Mutations in a minibinder against a Roadblock/LAMTOR2 domain protein

A phenylalanine set among the arginines of one helix is the most distinctive residue of the site examined here, on the Roadblock/LAMTOR2 domain-containing protein from Syntrophoarchaeum. All structures and outcomes below are computed predictions, and none comes from an experiment.

Target sequence: MDLKEIKNILMDIHESIGEKSLGLAVGTIDGEVVVGTETAGKEFDAEIAVQGFSKALKDGKNIFNELDAGDLMYVMMASSEKIGLVMPVGERYLLGLAARWGLNLRRAMFEMRIAQNHLAEPLYG

Starting binder sequence: NNLRYFYFFFDFGDSILNLNDSEKKEVRKLFEQEEDEVEEVLKKNLDDEEIYEKIRKIQKKYQKKIQKVFEKR

The predicted pose of the binder on its target:
């Protein structure tokens, strides 16, 4: 596992998305942080975010398995203030983004799909 | 400024893996241009309906431009 490479991938996405990104993290499906983006201020807590992303991903997988609807690809969540987007990275990890309203969802999905494919080697090895 | 809006969602799927670095840079440039145009609309003192309609037109325009990058393959 190459934590520096993972961190660089996340920071590149965060900077590419710009002001609308609050932060990104890679975590385990059980809710443990592997790496999170360094953000100024209090707006992104990778430990809280990964715990929530893990629960959302597990629940989403269970729902679609019960419906016999194939494999879960990602979960998008929105609150009154913020947006979350999370996808699996293989079977053991997740990639999550926390963002503000006004996020360019096409750009975010573009960057996260690229990262999803690039994260396999530094995570799995 | 406080307006809640989405860019419409689009999943590029596995076709993203077919792009080279130059094509990825072209798509990123199109995202930046789209975002700049949306910000210019938001600076105008327009009502919400006019803002949403203008943003929707911008998003459709850039979706076509982005799809052309994939179609050049």
């Amino acid at each position: 596992m190459d934590l520096k490479e993972i961190k660089n991938i996340l920071m590149d996405i965060h900077e590419s998305i710009g002001e609308k990104s609050l932060g990104l993290a890679v975590g385990t499906i059980d809710g443990e942080v592997v790496v999170g983006t360094e953000t100024a201020g209090k707006e992104f807590d990778a430990e809280i975010a990964v715990q929530g992303f893990s629960k959302a991903l597990k629940d989403g997988k269970n729902i679609f398995n019960e419906l016999d609807a194939g494999d879960l690809m990602y979960v998008m969540m929105a609150s009154s203030e913020k947006i979350g987007l999370v996808m699996p990275v293989g079977e053991r990890y997740l990639l999550g983004l926390a963002a503000r309203w006004g996020l360019n969802l096409r750009r975010a999905m573009f960057e996260m799909r690229i990262a999803q494919n690039h994260l396999a080697e530094p995570l799995y090895g | 400024n406080n307006l809640r809006y989405f860019y419409f969602f689009f999943d590029f799927g596995d076709s993203i893996l077919n792009l080279n670095d130059s094509e990825k840079k072209e798509v990123r440039k199109l995202f930046e241009q789209e975002e700049d145009e949306v910000e210019e609309v938001l600076k105008k003192n327009l009502d919400d309906e006019e803002i949403y309609e203008k943003i929707r037109k911008i998003q459709k325009k850039y979706q076509k431009k982005i799809q052309k990058v994939f179609e050049k393959r």

That phenylalanine is target Phe110, flanked by Arg106, Arg107 and Arg113. The 73-residue binder meets the site with an N-terminal loop and three helices. Every mutation is in the binder, and each variant is made from and compared with the incumbent, the best design so far.

1. The variant carrying R4E, R28Y and Q63Y scores below the starting design and is dropped. In the loop, Glu4 loses the arginine's contacts with target Ser80 and Trp101. On helix 2, Tyr28 trades a salt bridge to target Glu111 for a hydrogen bond, and on helix 3, Tyr63 gives up the hydrogen bond to target Arg106. Any of these losses could contribute.

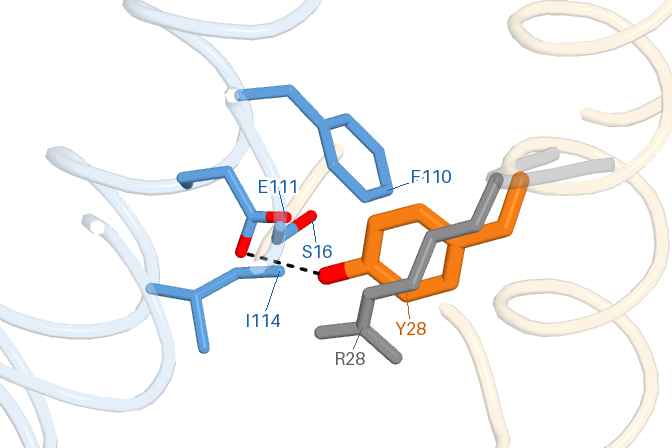
R28Y, with the old side chain in gray, the new one in orange, and target Ser16, Phe110, Glu111 and Ile114 in blue. Only one of the repeated predictions is pictured each time, with dashes for its possible hydrogen bonds; the text goes by what most predictions agree on, which may be fewer bonds.

2. With F6V, F8Y, F12Y and L17N, the modelled interaction gets stronger, and all four are kept. Val6 withdraws from target Ile83, Trp101 and Leu105, while Tyr8 settles against target Arg106, which the phenylalanine only grazes. Tyr12 preserves the packing on target Arg106 and Phe110, and Asn17 on helix 1 replaces packing on target Asn117 with a hydrogen bond. The gain cannot be assigned to one mutation.

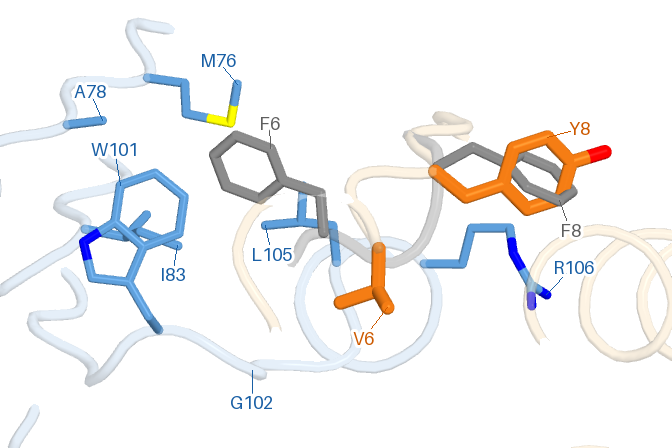
F6V and F8Y near target Ile83, Trp101, Leu105 and Arg106.

3. Y12D alone scores far below the incumbent. The loop tyrosine lies against target Arg106 and Phe110, whereas the aspartate only skims target Met73 and Arg113. Binder Tyr7, Tyr8 and Phe9 also lose contacts. Although the site is rich in arginine, a small acid apparently cannot replace the broad packing surface of a ring.

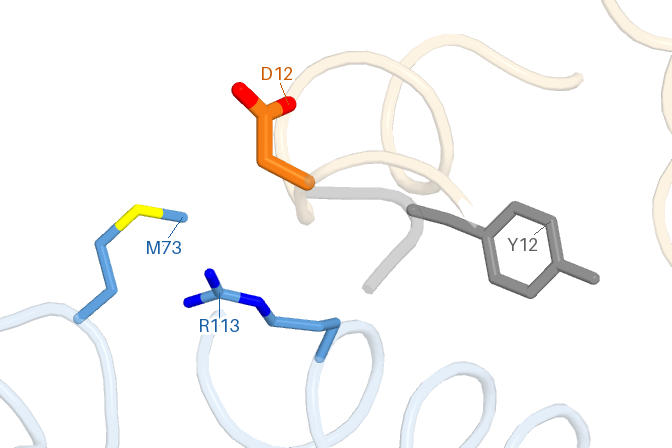
Y12D near target Met73 and Arg113, with the old binder laid onto the new pose.

4. Combining Y7H, Y12R, F31K and E34K makes the modelled interaction much weaker. The variant cannot be placed reliably, so its contacts are unknown. In the incumbent, Tyr7 rests on target Trp101 and Leu105, and Tyr12, Phe31 and Glu34 all meet target Arg106. Placing positive charges around that arginine plausibly adds repulsion to the loss of aromatic packing.

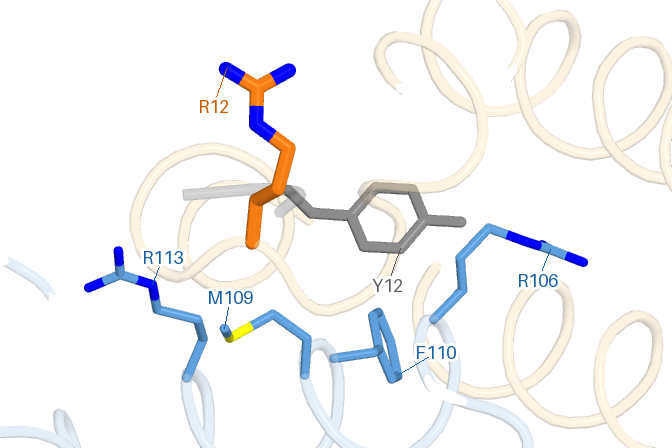
Y12R laid onto the earlier design's pose, near target Arg106, Met109, Phe110 and Arg113.

5. I16V scores above the incumbent and is carried forward. On helix 1, valine covers the same target residues as isoleucine: Phe110, Arg113 and Ile114. Nearby, binder Tyr12 gains a hydrogen bond to target Arg106, and binder Asn17 packs against target Asn117. The smaller side chain may let its neighbours sit closer.

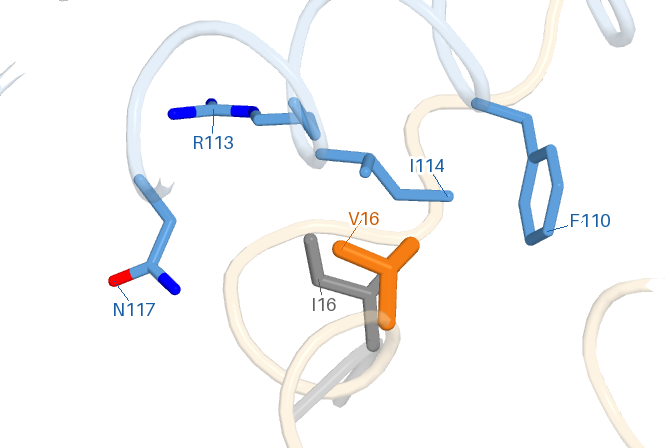
I16V beside target Phe110, Arg113, Ile114 and Asn117.

6. After D11V, the modelled interaction is much weaker. The loop aspartate lies against target Tyr74 and Met109 and forms a salt bridge with target Arg113. Valine touches target Met73 and Tyr74 but cannot pair with a charge, and binder Tyr7 and Tyr8 lose packing. The salt bridge probably helps to position the whole loop.

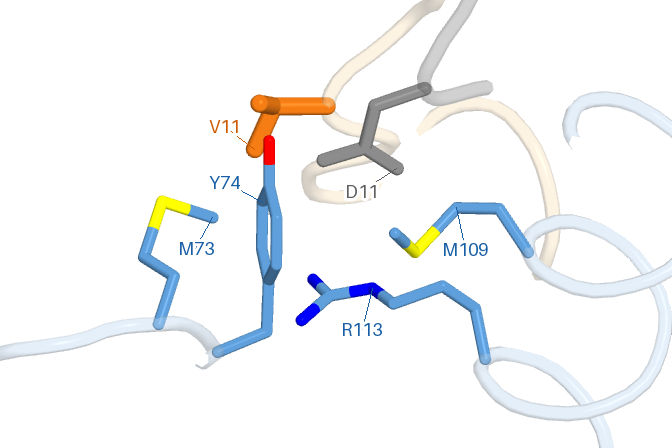
D11V among target Met73, Tyr74, Met109 and Arg113.

7. Together, R4K, F10Y and E32T score above the incumbent, and this variant replaces it. Lys4 rests on target Trp101, whereas the incumbent's arginine has no stable partner. Tyr10 keeps the packing on target Arg106, and Thr32 on helix 2 exchanges a salt bridge with target Arg107 for a hydrogen bond. Binder Tyr5 also reaches target Trp101 as binder Tyr7 shifts toward target Gly102 and Leu103. A better-seated loop is one possible cause, though no mutation is isolated.

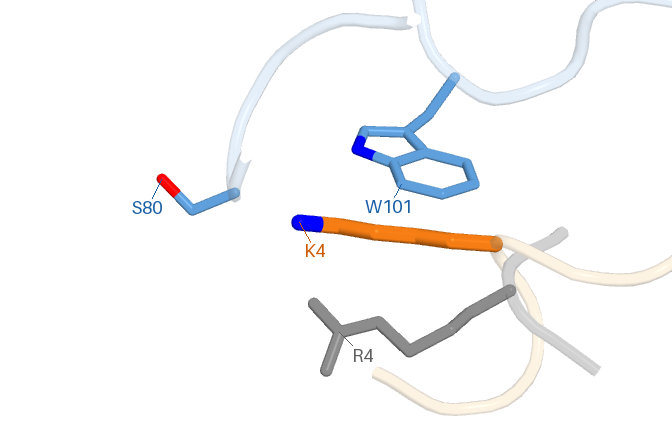
R4K beside target Ser80 and Trp101.

8. K4H, E34Q and Q63K weaken the modelled interaction and are discarded. His4 still meets target Trp101. Gln34, however, loses the salt bridge to target Arg106 and the hydrogen bond to target Asn104, while Lys63 lies against that arginine without hydrogen bonding. Removing an acid and adding a base around one arginine is likely to be unfavorable.

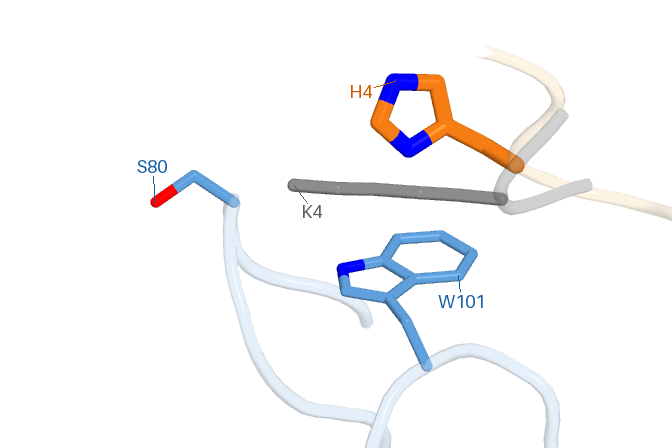
K4H beside target Ser80 and Trp101.

9. The variant with Y7V, Y8D, V16Y and T32D scores far below the incumbent. Val7 lets go of target Gly102, Leu103 and Asn104, and Asp8 of target Arg106. Tyr16 retains target Phe110 and Arg113 but loses Ile114. Asp32 forms a salt bridge with target Arg107, which seems too little to offset the lost packing.

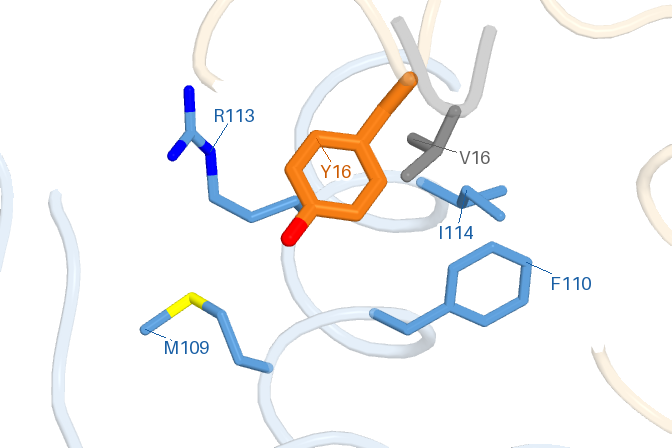
V16Y near target Met109, Phe110, Arg113 and Ile114.

10. N18L leaves the modelled interaction essentially unchanged and is not adopted. Neither side chain at this helix 1 position makes lasting contact with the target, so the added hydrophobic surface presumably has nothing to cover.

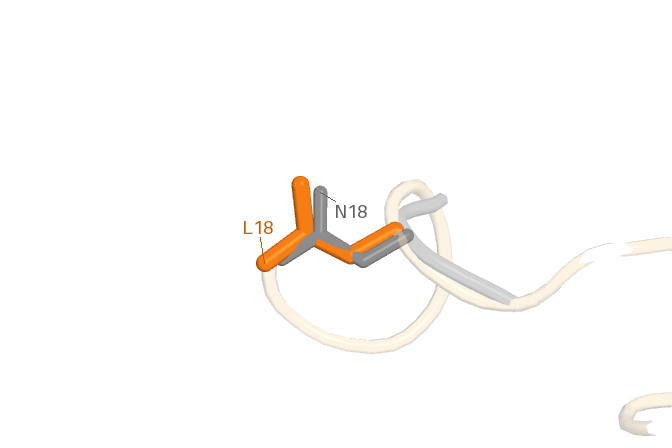
N18L, with no target residue close enough to be drawn.

11. With Y12M, N17R, V27N and F31T, the modelled interaction gets much weaker. No dependable arrangement of the complex emerges. In the incumbent, Tyr12, Val27 and Phe31 all surround target Phe110, and Asn17 meets target Asn117. Removing two rings and making helix 2 more polar probably dismantles the pocket for the target phenylalanine.

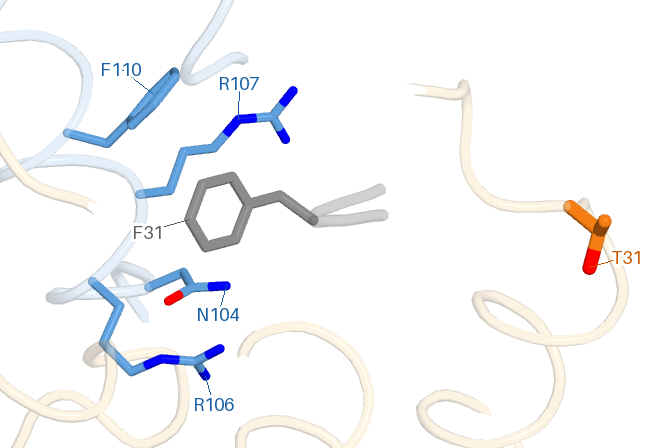
F31T laid onto the earlier design's pose, near target Asn104, Arg106, Arg107 and Phe110.

12. Y7A, N20T and K60T together score about level with the incumbent, which stays. Ala7 gives up the tyrosine's packing on target Gly102, Leu103 and Asn104 and only brushes target Trp101 and Leu105. Binder positions 20, in a loop, and 60, on helix 3, hold no target partner before or after. The contacts do not explain why the lost packing is tolerated.

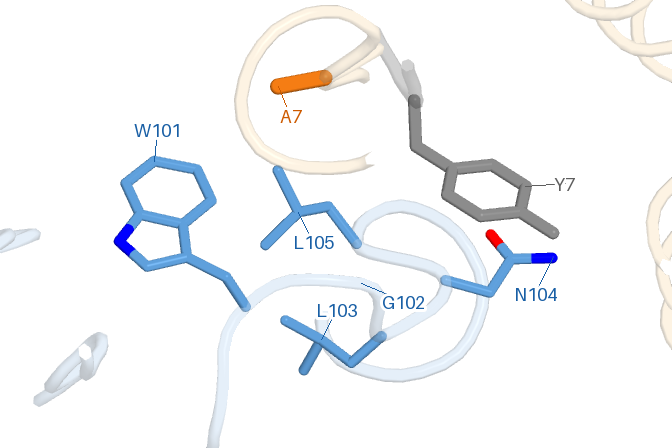
Y7A alongside the target segment from Trp101 to Leu105.

13. N2I, L3E, K24L and K64A strengthen the modelled interaction and give a new incumbent. On helix 2, Leu24 covers target Phe110 and Ile114 as the lysine does, but without bringing a charge to this nonpolar patch. Glu3 grazes target Gly102, and binder positions 2 and 64 remain unengaged. Binder Lys4 gains a backbone hydrogen bond with target Gly102, and binder Arg28 gains a salt bridge to target Asp12 and a hydrogen bond to target Ser16, although binder Tyr12 loses packing on target Arg106. Either the leucine or the new polar contacts could account for the gain.

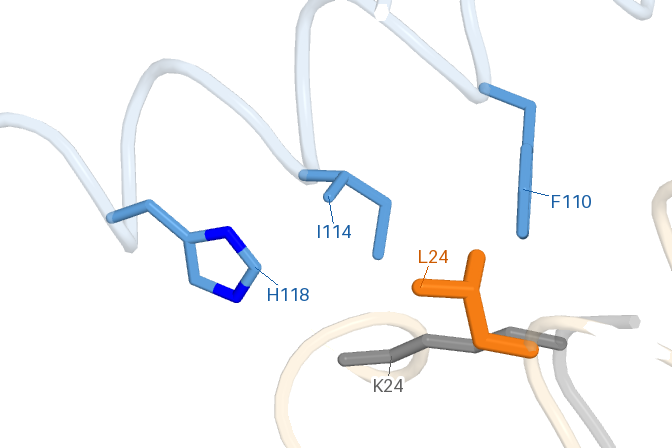
K24L beside target Phe110, Ile114 and His118.

14. E34D scores below the incumbent. The aspartate on helix 2 keeps the salt bridge to target Arg106 but loses the hydrogen bond to target Asn104, and binder Lys4 and Tyr5 also lose contacts. Since the charge is the same, glutamate's extra reach appears to matter.

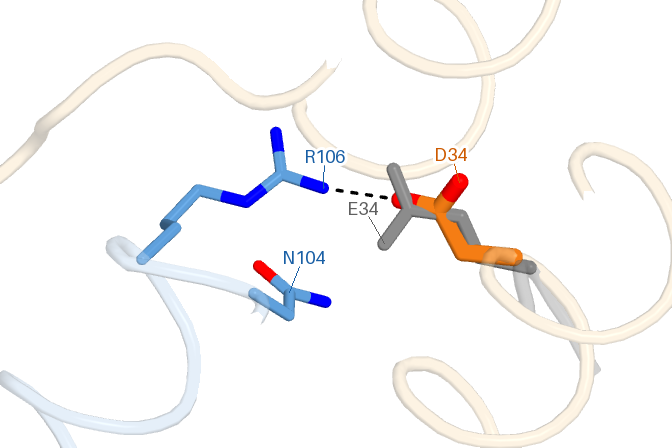
E34D beside target Asn104 and Arg106.

15. The combination of K4M, F31D and E34V gives a much weaker modelled interaction. Met4 loses the hydrogen bonds to target Ser80 and Gly102, and Val34 the polar contacts with target Asn104 and Arg106. Asp31 bonds to target Asn104 and pairs with target Arg106 and Arg107, but abandons Phe110. These new salt bridges apparently cannot repay the combined losses.

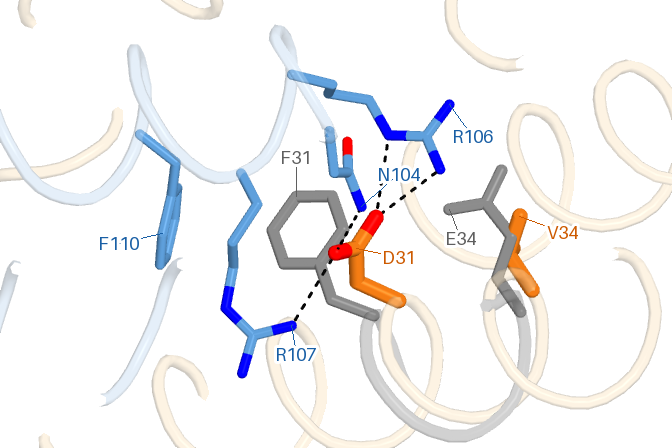
F31D and E34V near target Asn104, Arg106, Arg107 and Phe110.

16. A variant bearing K4H, F9L, F31I and F70Y scores far below the incumbent. His4 lacks the backbone hydrogen bond with target Gly102. Leu9 holds target Leu105 and Met109 but no longer reaches Tyr74 or Met76, and Tyr70 on helix 3 scarcely meets target Phe110. Ile31 keeps the phenylalanine's partners, though perhaps over less surface. Several modest losses of fit may be adding up.

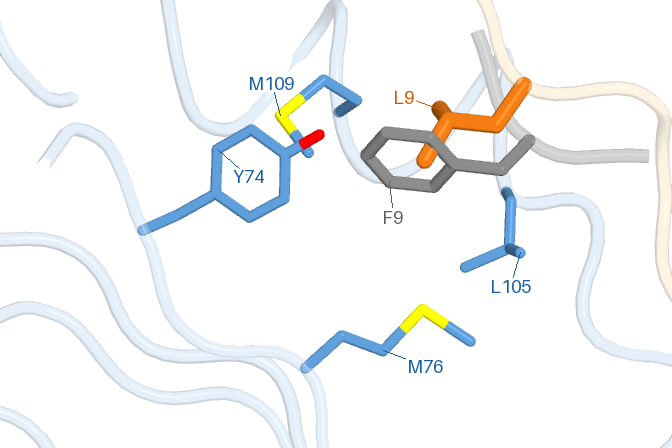
F9L among target Tyr74, Met76, Leu105 and Met109.

17. Q63E makes no appreciable difference to the modelled interaction, and glutamine is retained. The hydrogen bond to target Arg106 becomes a salt bridge, while binder Asp14 loses its salt bridge to target Arg113. With binder Glu34 already paired to target Arg106, another acid may add little.

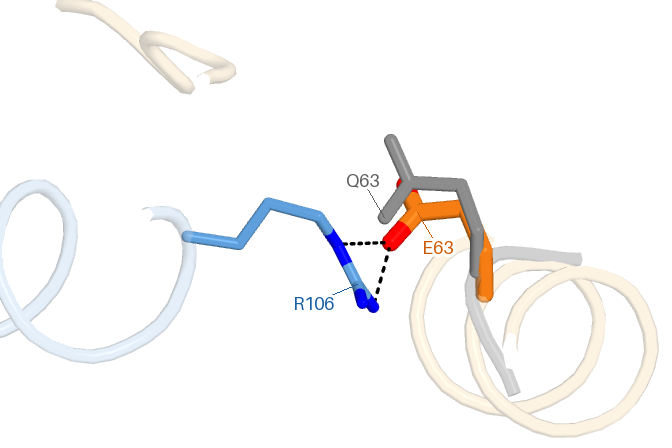
Q63E beside target Arg106.

18. With I66Q, the design scores below the incumbent. The isoleucine on helix 3 is at the edge of contact with target Arg106, and glutamine forms a hydrogen bond to it. However, binder Lys4 and Tyr7 lose contacts with target Gly102, and binder Asp14 with target Arg113. The isoleucine may support the binder's own packing in a way that a polar side chain cannot.

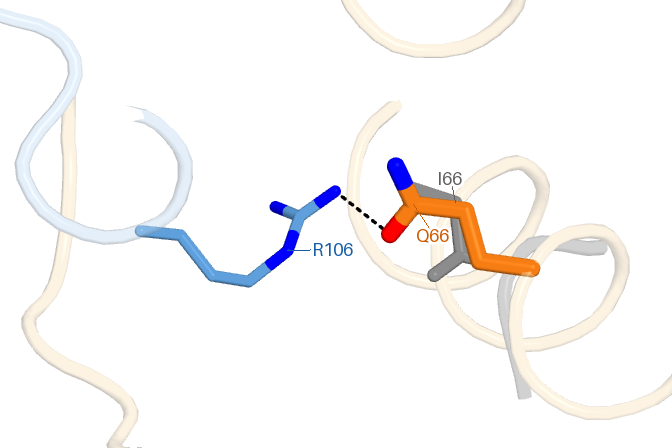
I66Q beside target Arg106.

19. Y7A on its own weakens the modelled interaction, so tyrosine stays. Alanine leaves target Gly102, Leu103 and Asn104, and binder Lys4 loses its backbone bond to target Gly102, although binder Glu3 gains a salt bridge to target Lys20. The same mutation is tolerated in variant 12, which has other mutations and predates that backbone bond. The ring's value therefore seems to depend on its surroundings.

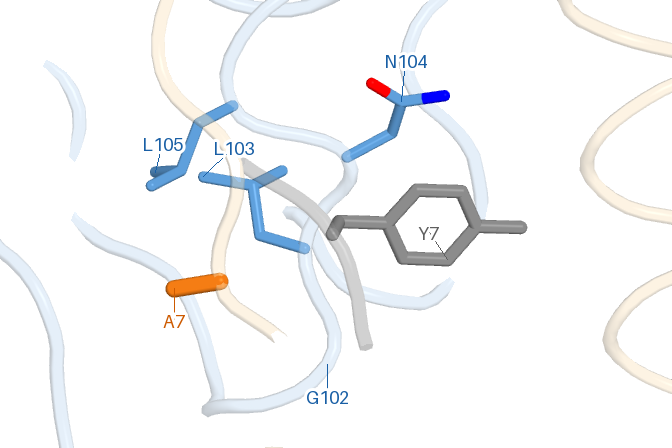
Y7A near target Gly102, Leu103, Asn104 and Leu105.

The best design is variant 13, which scores far above the start and has a confidently predicted interface. It carries N2I, L3E, R4K, F6V, F8Y, F10Y, F12Y, I16V, L17N, K24L, E32T and K64A.

Final binder sequence: NIEKYVYYFYDYGDSVNNLNDSELKEVRKLFTQEEDEVEEVLKKNLDDEEIYEKIRKIQKKYQAKIQKVFEKR

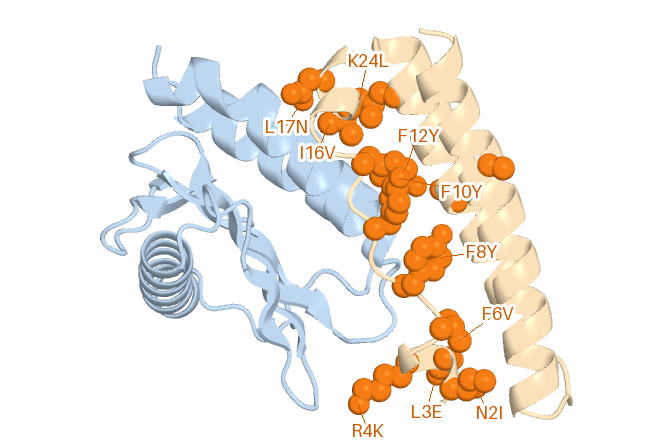
The final complex, with the target in pale blue, the binder in pale orange and the side chains that differ from the start as orange spheres.

The predictions favor a binder that encloses target Phe110 in aromatic and aliphatic side chains, here Tyr12, Val16, Leu19, Leu24, Val27, Phe31 and Phe70. Single mutations support a ring over a small acid at binder position 12, and valine over isoleucine at 16. Every variant that replaces binder Phe31 scores far lower, although each has other mutations too. Similarly indirect evidence favors binder Phe9 against target Tyr74, Met76, Leu105 and Met109.

Around this core, the predictions favor well-placed acids: binder Asp11 for target Arg113, and binder Glu34, long enough to reach both target Asn104 and Arg106. Binder position 63 accepts glutamine or glutamate. Along the target loop from Trp101 to Asn104, the preferred design uses binder Lys4, Tyr5 and Tyr7. The models argue against positive charges near target Arg106, a polar glutamine at binder position 66, and trading aromatic packing for charge merely because the site is rich in arginine.